Mutating a minibinder against a FadR family regulator

The target was a FadR family transcriptional regulator from Micrococcales: MRHNGEVPQLPQTEPEAGVPSRLRNAVFQAVADEGKAALVERRLSVAINRGVLQAGERLPPESELAKSLGVSPVTVREALVLLRQRGLVTTKRGRGGGSFVTAGADPASHAADELASTSRTALRDLAAHYFAVTAGCLELAASRAAPSEVDAIRSRLTAFGGNLTPNTDGQVVQPTPAQWRHVADDVVVELCALGQSVRLTKEQMRVQSEVSPLLGLLAVDSSEREVQRGEILKLVDEVERGDVAGARETLRSTMLDVVGRLEEKRRLLTEQ

The starting binder had 72 residues: MSIEEKAKKLVEELKKRGLADKISPRISDEKLLEFAENAVRDFMDDDDFSSFISFFLSFSPSVLTALFRLLT

Predicted starting complex, target first:
């Protein structure tokens, strides 16, 4: 039997029943076009800042971007306007035209801005998160990986460093900081994947994407990159020999040094 | 999109970029789809396929090979 229509006798004498969770609200709310455009702009700017979309690269046509991103072409056009306003994309009209990542796209400048806006507490917390997840991955890798699997990873890192061959003028062509960052990140992820944990590998990749631009700020010149390469090679050696305690300590020591150097760089950026 | 639809899209993008052969020589369509389904199921965050596919396709062939071994 119902009273006054279809409202059941809910537990209305109970505490605020039926208040939807934040998650339920997110599921059932429409996303405004302005919000979608900002989201697309952020994702593309992150890809540009990480070097996934390279300076001078032509972006896919707007219709392909819209399809891939699951948004309207209008939303893509609005995101491109935002990217142009930030100087990350340029547009050329006519045949052979389109949207291009600008030559002025500078991942190091964006990483420095992010560092300057990050609190010291947030930096330390990010480093702790990175350490905990990566150490867990390396512990498993040291216990589970075959030496031949680790040796293949070492060979990739060593081969990249071997690109330092003098040109015809006797000058050594150095890898760029971005090229180094990609190889370094890949090697660490490959080591971590040898731990055979999908959950930990996923989390490591996620937190590494947050830490990687900051590590790039500490590898601007070739001597700094050689320090990072040596630290990674030491981790590779420790995983290869099953030295769980050594790998953990090497990573801990590395991350303490990274945090100290980032805090000093942050101090210099924020005092100016 | 369903997991299967997302996985088919990921397979399409992997083939378009020439990455399928680099992940595993002569990989069957069935094995490639298995990899893609597991990647979508286990690696995608918050039903944000757009960010997922862009991030996933940014990996080098060696990382993709490592993930293939991990996920299959």
């Amino acid at each position: 039997m119902r009273h006054n229509g279809e409202v059941p006798q809910l537990p209305q004498t109970e505490p605020e029943a039926g208040v939807p969770s934040r998650l339920r609200n997110a599921v059932f709310q429409a996303v405004a076009d302005e919000g979608k455009a900002a989201l697309v702009e952020r994702r593309l700017s992150v890809a540009i800042n990480r070097g996934v979309l390279q300076a001078g690269e032509r972006l896919p046509p707007e219709s392909e971007l819209a399809k891939s991103l699951g948004v309207s072409p209008v939303t893509v056009r609005e995101a491109l306007v935002l990217l142009r306003q930030r100087g990350l994309v340029t547009t050329k009209r006519g045949r052979g035209g389109g949207s291009f990542v600008t030559a002025g796209a500078d991942p190091a400048s964006h990483a420095a801005d992010e560092l300057a806006s990050t609190s010291r507490t947030a930096l330390r917390d990010l480093a702790a998160h990175y350490f905990a997840v990566t150490a867990g991955c390396l512990e498993l890798a040291a216990s589970r990986a075959a030496p031949s699997e680790v040796d293949a990873i070492r060979s990739r890192l060593t081969a990249f460093g071997g690109n330092l061959t003098p040109n015809t003028d006797g000058q050594v062509v150095q890898p760029t900081p971005a090229q180094w960052r990609h190889v370094a990140d890949d090697v660490v992820v490959e080591l971590c994947a040898l731990g055979q944990s999908v959950r930990l590998t996923k989390e490591q990749m996620r937190v590494q994407s947050e830490v990687s631009p900051l590590l790039g700020l500490l590898a601007v010149d070739s001597s700094e990159r050689e320090v990072q390469r040596g630290e990674i090679l030491k981790l590779v050696d420790e995983v290869e020999r099953g030295d769980v305690a050594g790998a953990r300590e090497t990573l801990r020591s590395t991350m303490l040094d990274v945090v100290g150097r980032l805090e000093e760089k942050r101090r210099l950026l924020t005092e100016q | 999109m369903s997991i299967e639809e997302k996985a088919k899209k990921l397979v399409e993008e992997l083939k378009k970029r020439g990455l399928a052969d680099k992940i595993s020589p002569r990989i069957s369509d069935e094995k490639l789809l298995e990899f893609a389904e597991n990647a979508v199921r286990d690696f995608m965050d918050d039903d944000d396929f757009s960010s997922f596919i862009s991030f996933f396709l940014s990996f080098s062939p060696s990382v993709l090979t490592a993930l293939f071994r991990l996920l299959t």

Binder helix 4 lay against the target, with S62 hydrogen-bonding to target R156 and E190, and L70 resting on target Q196, V198 and T201. From binder helix 2, F43 covered target V198, K202 and M205, while loop residues D45 and D48 formed salt bridges with target R206 and R43.

All structures and binding outcomes here came from computation, not experiment. Each candidate carried two binder mutations and was compared with the template, the best design up to that point.

1. S50I replaced a serine that grazed target R43 and L69, and L70T shortened the leucine on target Q196, V198 and T201. In a word, the prediction was worse, and by a wide margin. No reliable pose emerged. Threonine may have been too small and polar for the leucine's patch, though S50I could also have contributed.

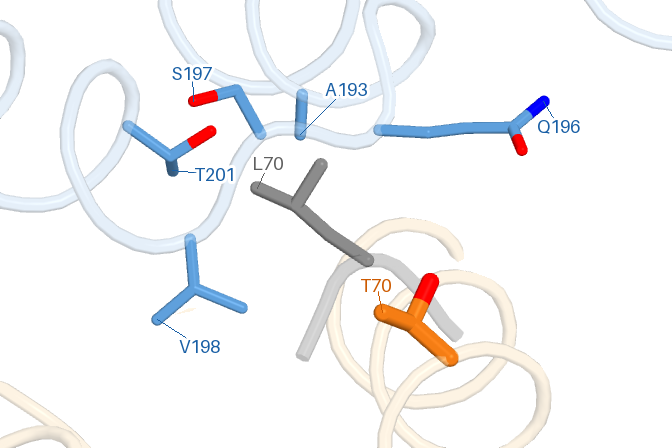
L70T near target Q196, V198 and T201, with the old side chain gray, the new one orange and target residues blue. Throughout, dashed lines are the polar contacts of just the one model drawn; the text goes by what most predictions agree on, which may be fewer bonds.

2. F43W enlarged the ring on target V198, K202 and M205, and L67V trimmed a leucine on M205. The pair left the predicted hold tighter and became the template. W43 packed on target T201, K202 and M205 and made a backbone hydrogen bond with K202, while V67 had no steady contact. The broader ring plausibly suited the methionine and the lysine's nonpolar stem.

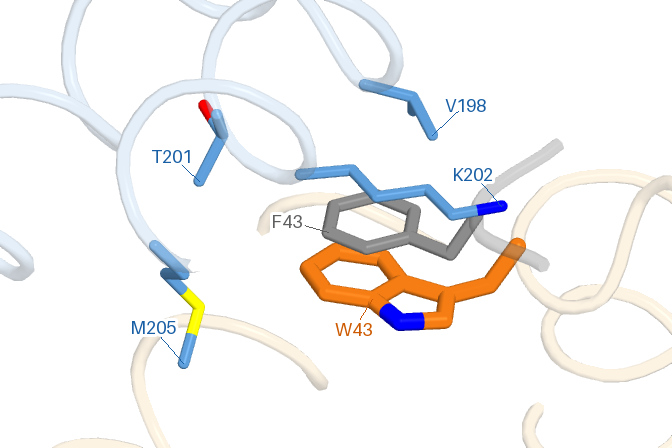
F43W with target V198, T201, K202 and M205.

3. S24K and V67L changed two residues without steady target contacts. Once they were made, the binder was expected to grip more loosely than the template. K24 made no contact and L67 only brushed target M205. Polar links from binder D47, S50 and S51 disappeared, perhaps explaining the decline, though neither mutation was an obvious cause.

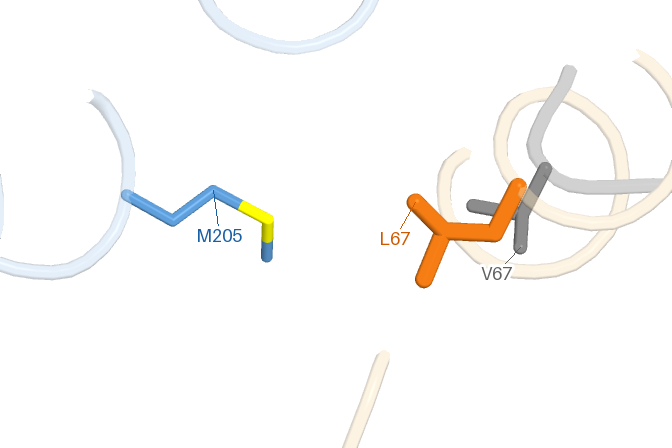
V67L beside target M205.

4. S24K, at the noncontacting loop position, was paired with F59L, which replaced a ring packed on target M205. This was likely an improvement in modelled binding, and both mutations were carried forward. K24 still stood clear, L59 merely grazed M205, and W43 gained target V198. A smaller residue at 59 may have let the tryptophan settle, although W43 had gained that contact in candidate 3 too.

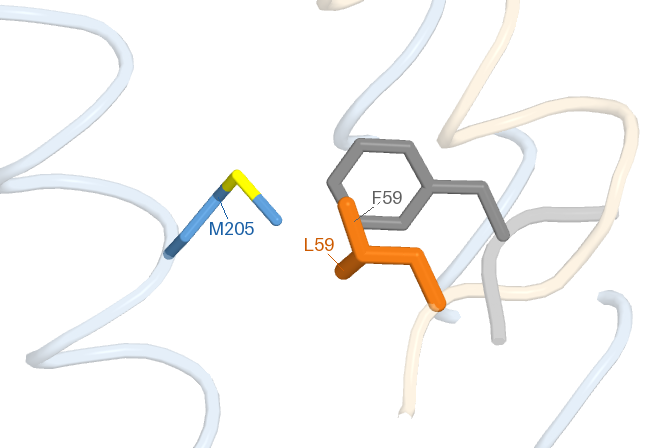
F59L beside target M205.

5. W43Q removed the ring spanning target V198, T201, K202 and M205, and S62R replaced a serine that packed on target R156 and hydrogen-bonded to E190. The variant was predicted to reduce affinity sharply. The binder adopted a different pose, with Q43 making no steady contact. R62 formed a salt bridge with E190 but sat near the positive R156, so repulsion probably compounded the lost packing.

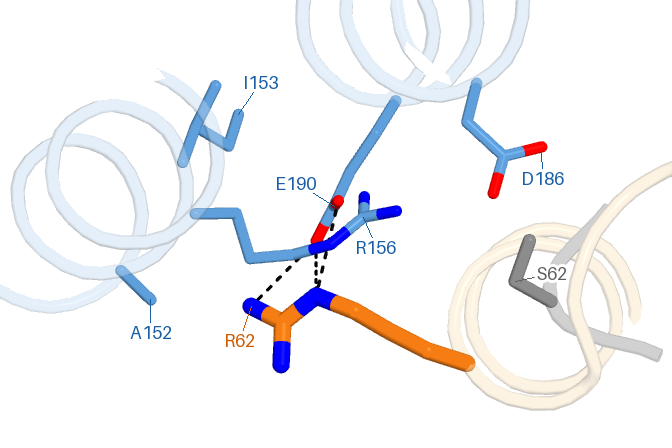
S62R among target R156, D186 and E190.

6. I53W replaced a residue that skimmed target S68, and V63I enlarged one packed on target D186 and V189. For predicted binding, the pair was very harmful. W53 found no steady partner. I63 added target E190, but binder W43 lost its backbone hydrogen bond and S62 its packing on target R156. The extra bulk may have unsettled those contacts.

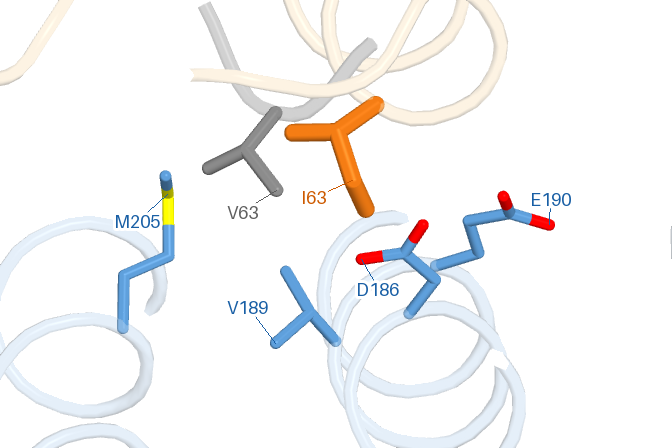
V63I with target D186, V189, E190 and M205.

7. W43Y exchanged the ring covering target V198, T201, K202 and M205, and V67M lengthened a residue just touching M205. The computed verdict was much worse. M67 packed on M205, but Y43 kept only K202, packing on it and hydrogen-bonding to its backbone. Tyrosine's smaller, more polar ring apparently could not cover the same patch.

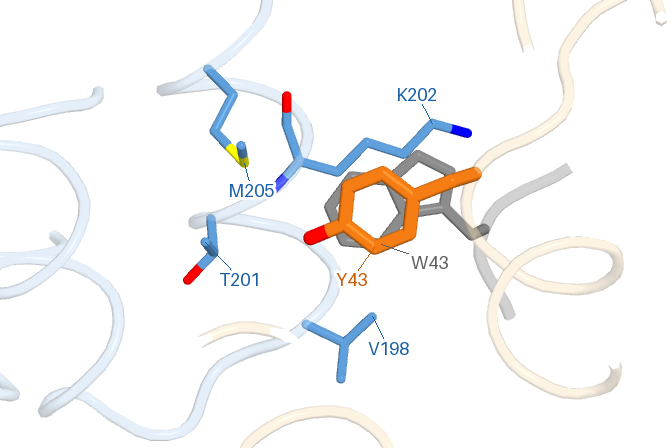
W43Y with target V198, T201, K202 and M205.

8. K16Y altered a helix 1 residue with no steady target contact, and F55K replaced a helix 3 ring on target M205. These left the modelled hold looser. The pose shifted, and neither new residue engaged the target. A charged lysine was probably a poor substitute for a ring against methionine.

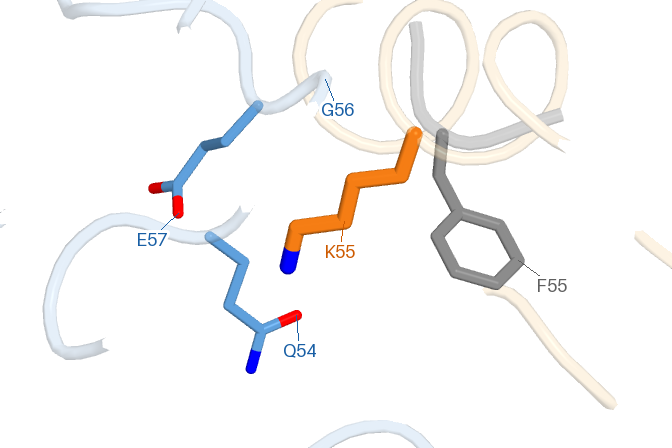
F55K with target Q54, G56 and E57, the old binder laid onto the new pose.

9. S60M removed a hydrogen bond to target D186, and L70W enlarged the leucine on target Q196, S197, V198 and T201. With both made, the binder was expected to grip far more loosely. It had no dependable pose. Methionine could not replace the hydroxyl's bond, and tryptophan may have overfilled the leucine's site.

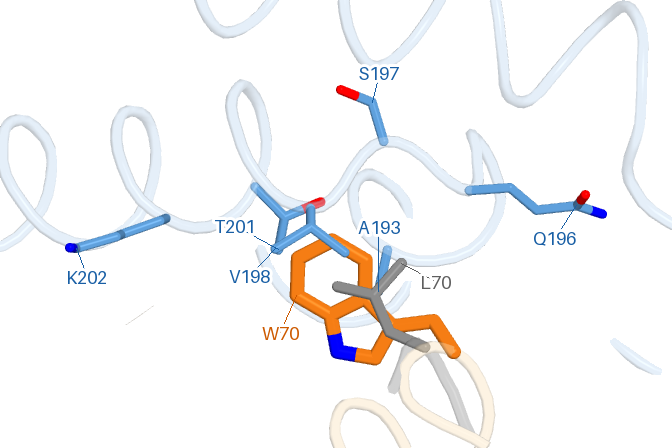
L70W near target Q196, V198 and T201, the variant laid onto the earlier pose.

10. A66F enlarged an alanine against target E190, and L71V shortened a leucine on target V198. Predictions made this a likely setback. F66 reached target I153 and L194 as well as E190, while V71 scarcely met V198. The ring may have been too bulky, or its gains too small to offset the shorter valine.

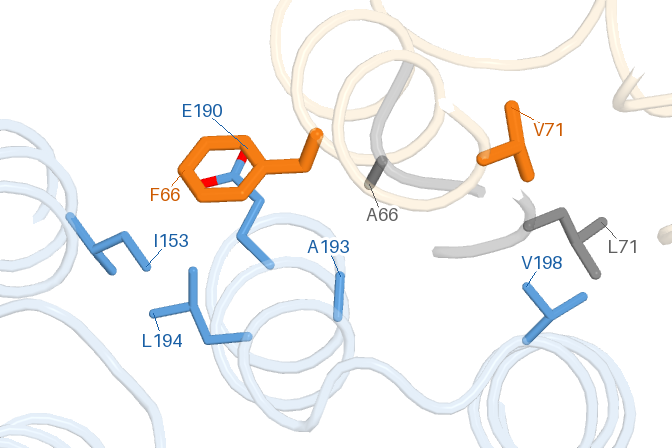
A66F and L71V with target I153, E190, L194 and V198.

11. S54R replaced a serine against target R43, and L70K put a charge on the residue covering target Q196, S197, V198 and T201. The variant was affinity-reducing in the model. The pose shifted and R54 had no steady contact. K70 formed a salt bridge with target E149 and packed on L194 and Q196, which seemingly did not repay leaving V198 and T201.

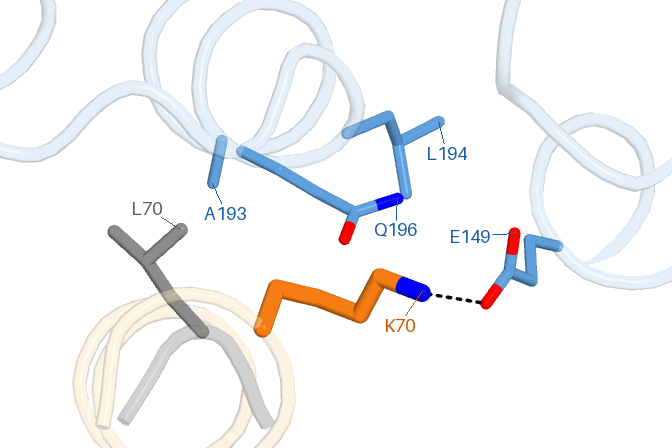
L70K with target E149, L194 and Q196, the old binder laid onto the new pose.

12. S60Y and S62E replaced the serines hydrogen-bonded to target D186 and E190, respectively. For computed binding, this was strongly detrimental. Y60 packed on and hydrogen-bonded to target H182 instead. E62 still touched target R156 but brought its negative charge near D186. Small, neutral hydroxyls probably suited this mix of charges better.

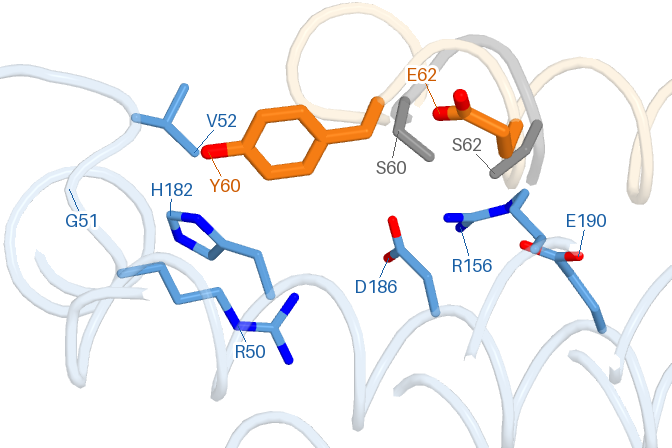
S60Y and S62E with target R156, H182, D186 and E190.

13. D42P and L59M changed residues that lightly touched target V198 and M205, respectively. The prediction came out far worse, with no trustworthy pose. Proline lacks the backbone hydrogen a helix needs, so it may have distorted binder helix 2 next to W43.

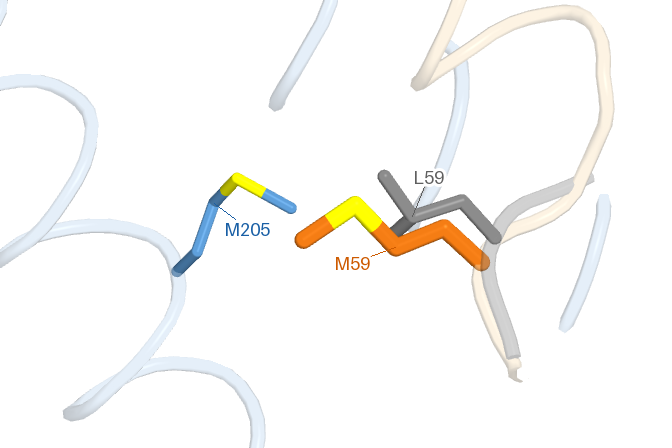
L59M beside target M205, the variant laid onto the earlier pose.

14. D45N neutralized a loop aspartate salt-bridged to target K202, and V67L lengthened a valine grazing target M205. They left the predicted hold tighter and entered the template. N45 only brushed K202, which binder D47 paired with, and L67 lightly touched target T201 and M205. These contacts did not explain the gain, and V67L had accompanied a decline in candidate 3.

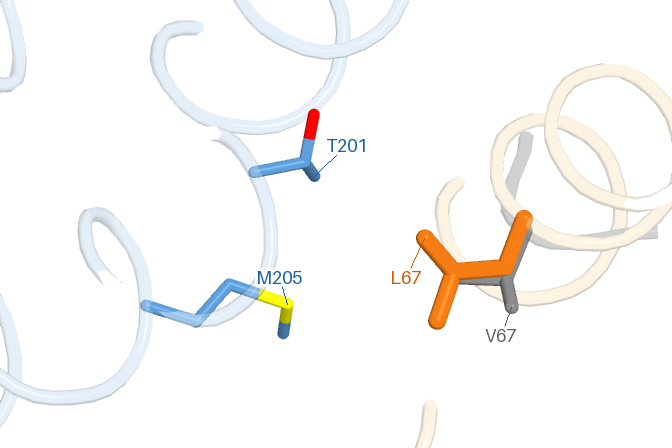
V67L with target T201 and M205.

15. S54G removed a side chain skimming target R43, and A66H enlarged the alanine on target E190. Afterwards, the binder was expected to grip less tightly. G54 made no steady contact, and H66 packed only on E190. Glycine may have weakened binder helix 3, while histidine added bulk without new partners.

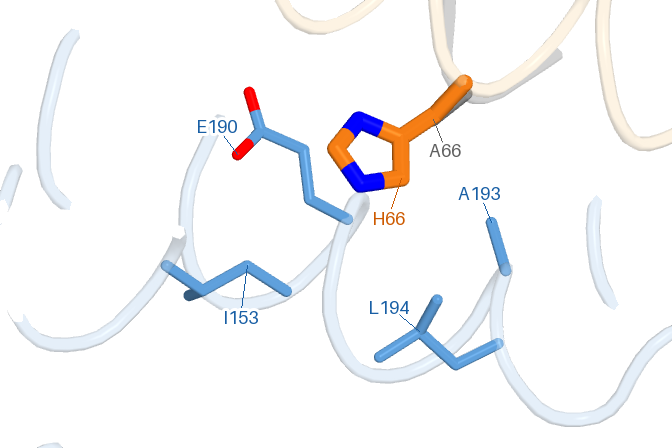
A66H with target I153, E190, A193 and L194.

16. D48F replaced a loop aspartate just touching target L39, and A66L enlarged the alanine on target E190. This was likely a major setback for modelled binding. No pose could be assigned with confidence. All three larger residues tried at 66 had now fared worse, suggesting limited tolerance for bulk, though each came with another mutation.

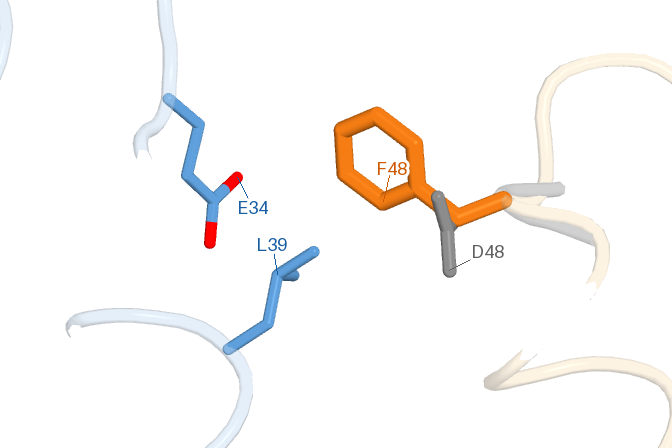
D48F near target E34 and L39, the variant laid onto the earlier pose.

17. D47P removed a salt bridge to target K202, and F55V shrank the ring on target M205. The variant was predicted to lower affinity greatly. Neither new residue held a steady contact. Binder L59 now packed on M205, but apparently could not make up for both losses.

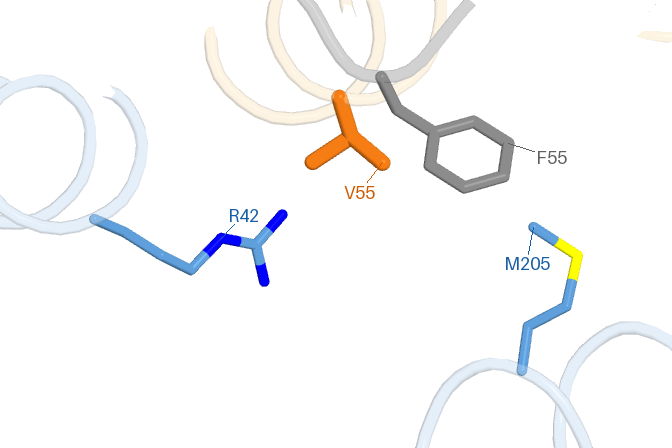
F55V with target R42 and M205.

The best design overall was candidate 14, predicted to bind far better than the start and with a confidently modelled interface. It carried S24K, F43W, D45N and F59L, with position 67 back at leucine: MSIEEKAKKLVEELKKRGLADKIKPRISDEKLLEFAENAVRDWMNDDDFSSFISFFLSLSPSVLTALFRLLT

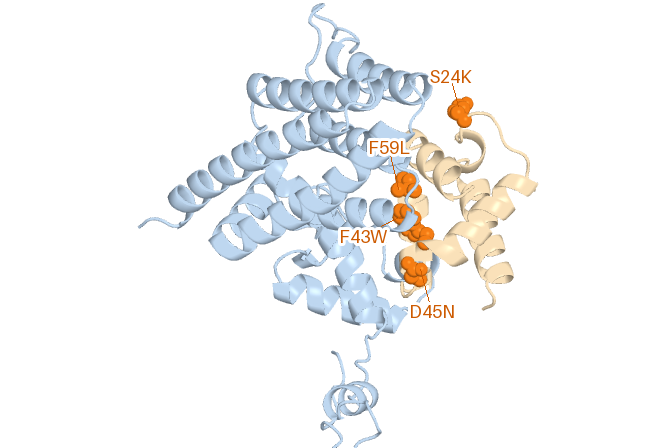
The final complex, with the target pale blue, the binder pale orange and side chains differing from the start as orange spheres.

Because mutations came in pairs, preferences at single positions remained inferences. The predictions favored nonpolar cover over target V198, T201, K202 and M205: a broad tryptophan at binder position 43, phenylalanine at 55, and leucines at 70 and 71. At target R156, D186 and E190, they favored small binder residues, with hydrogen-bonding serines at 60 and 62, valine at 63 and alanine at 66. Binder D47 supplied a salt bridge to target K202, and S50 hydrogen-bonded to target R43.

The predictions argued against smaller or more polar residues at binder positions 43 and 55, either charge at 62, bulk at 60 and 66, replacing L70, and prolines at 42 or 47. An added contact or salt bridge was seldom favored when it displaced these interactions.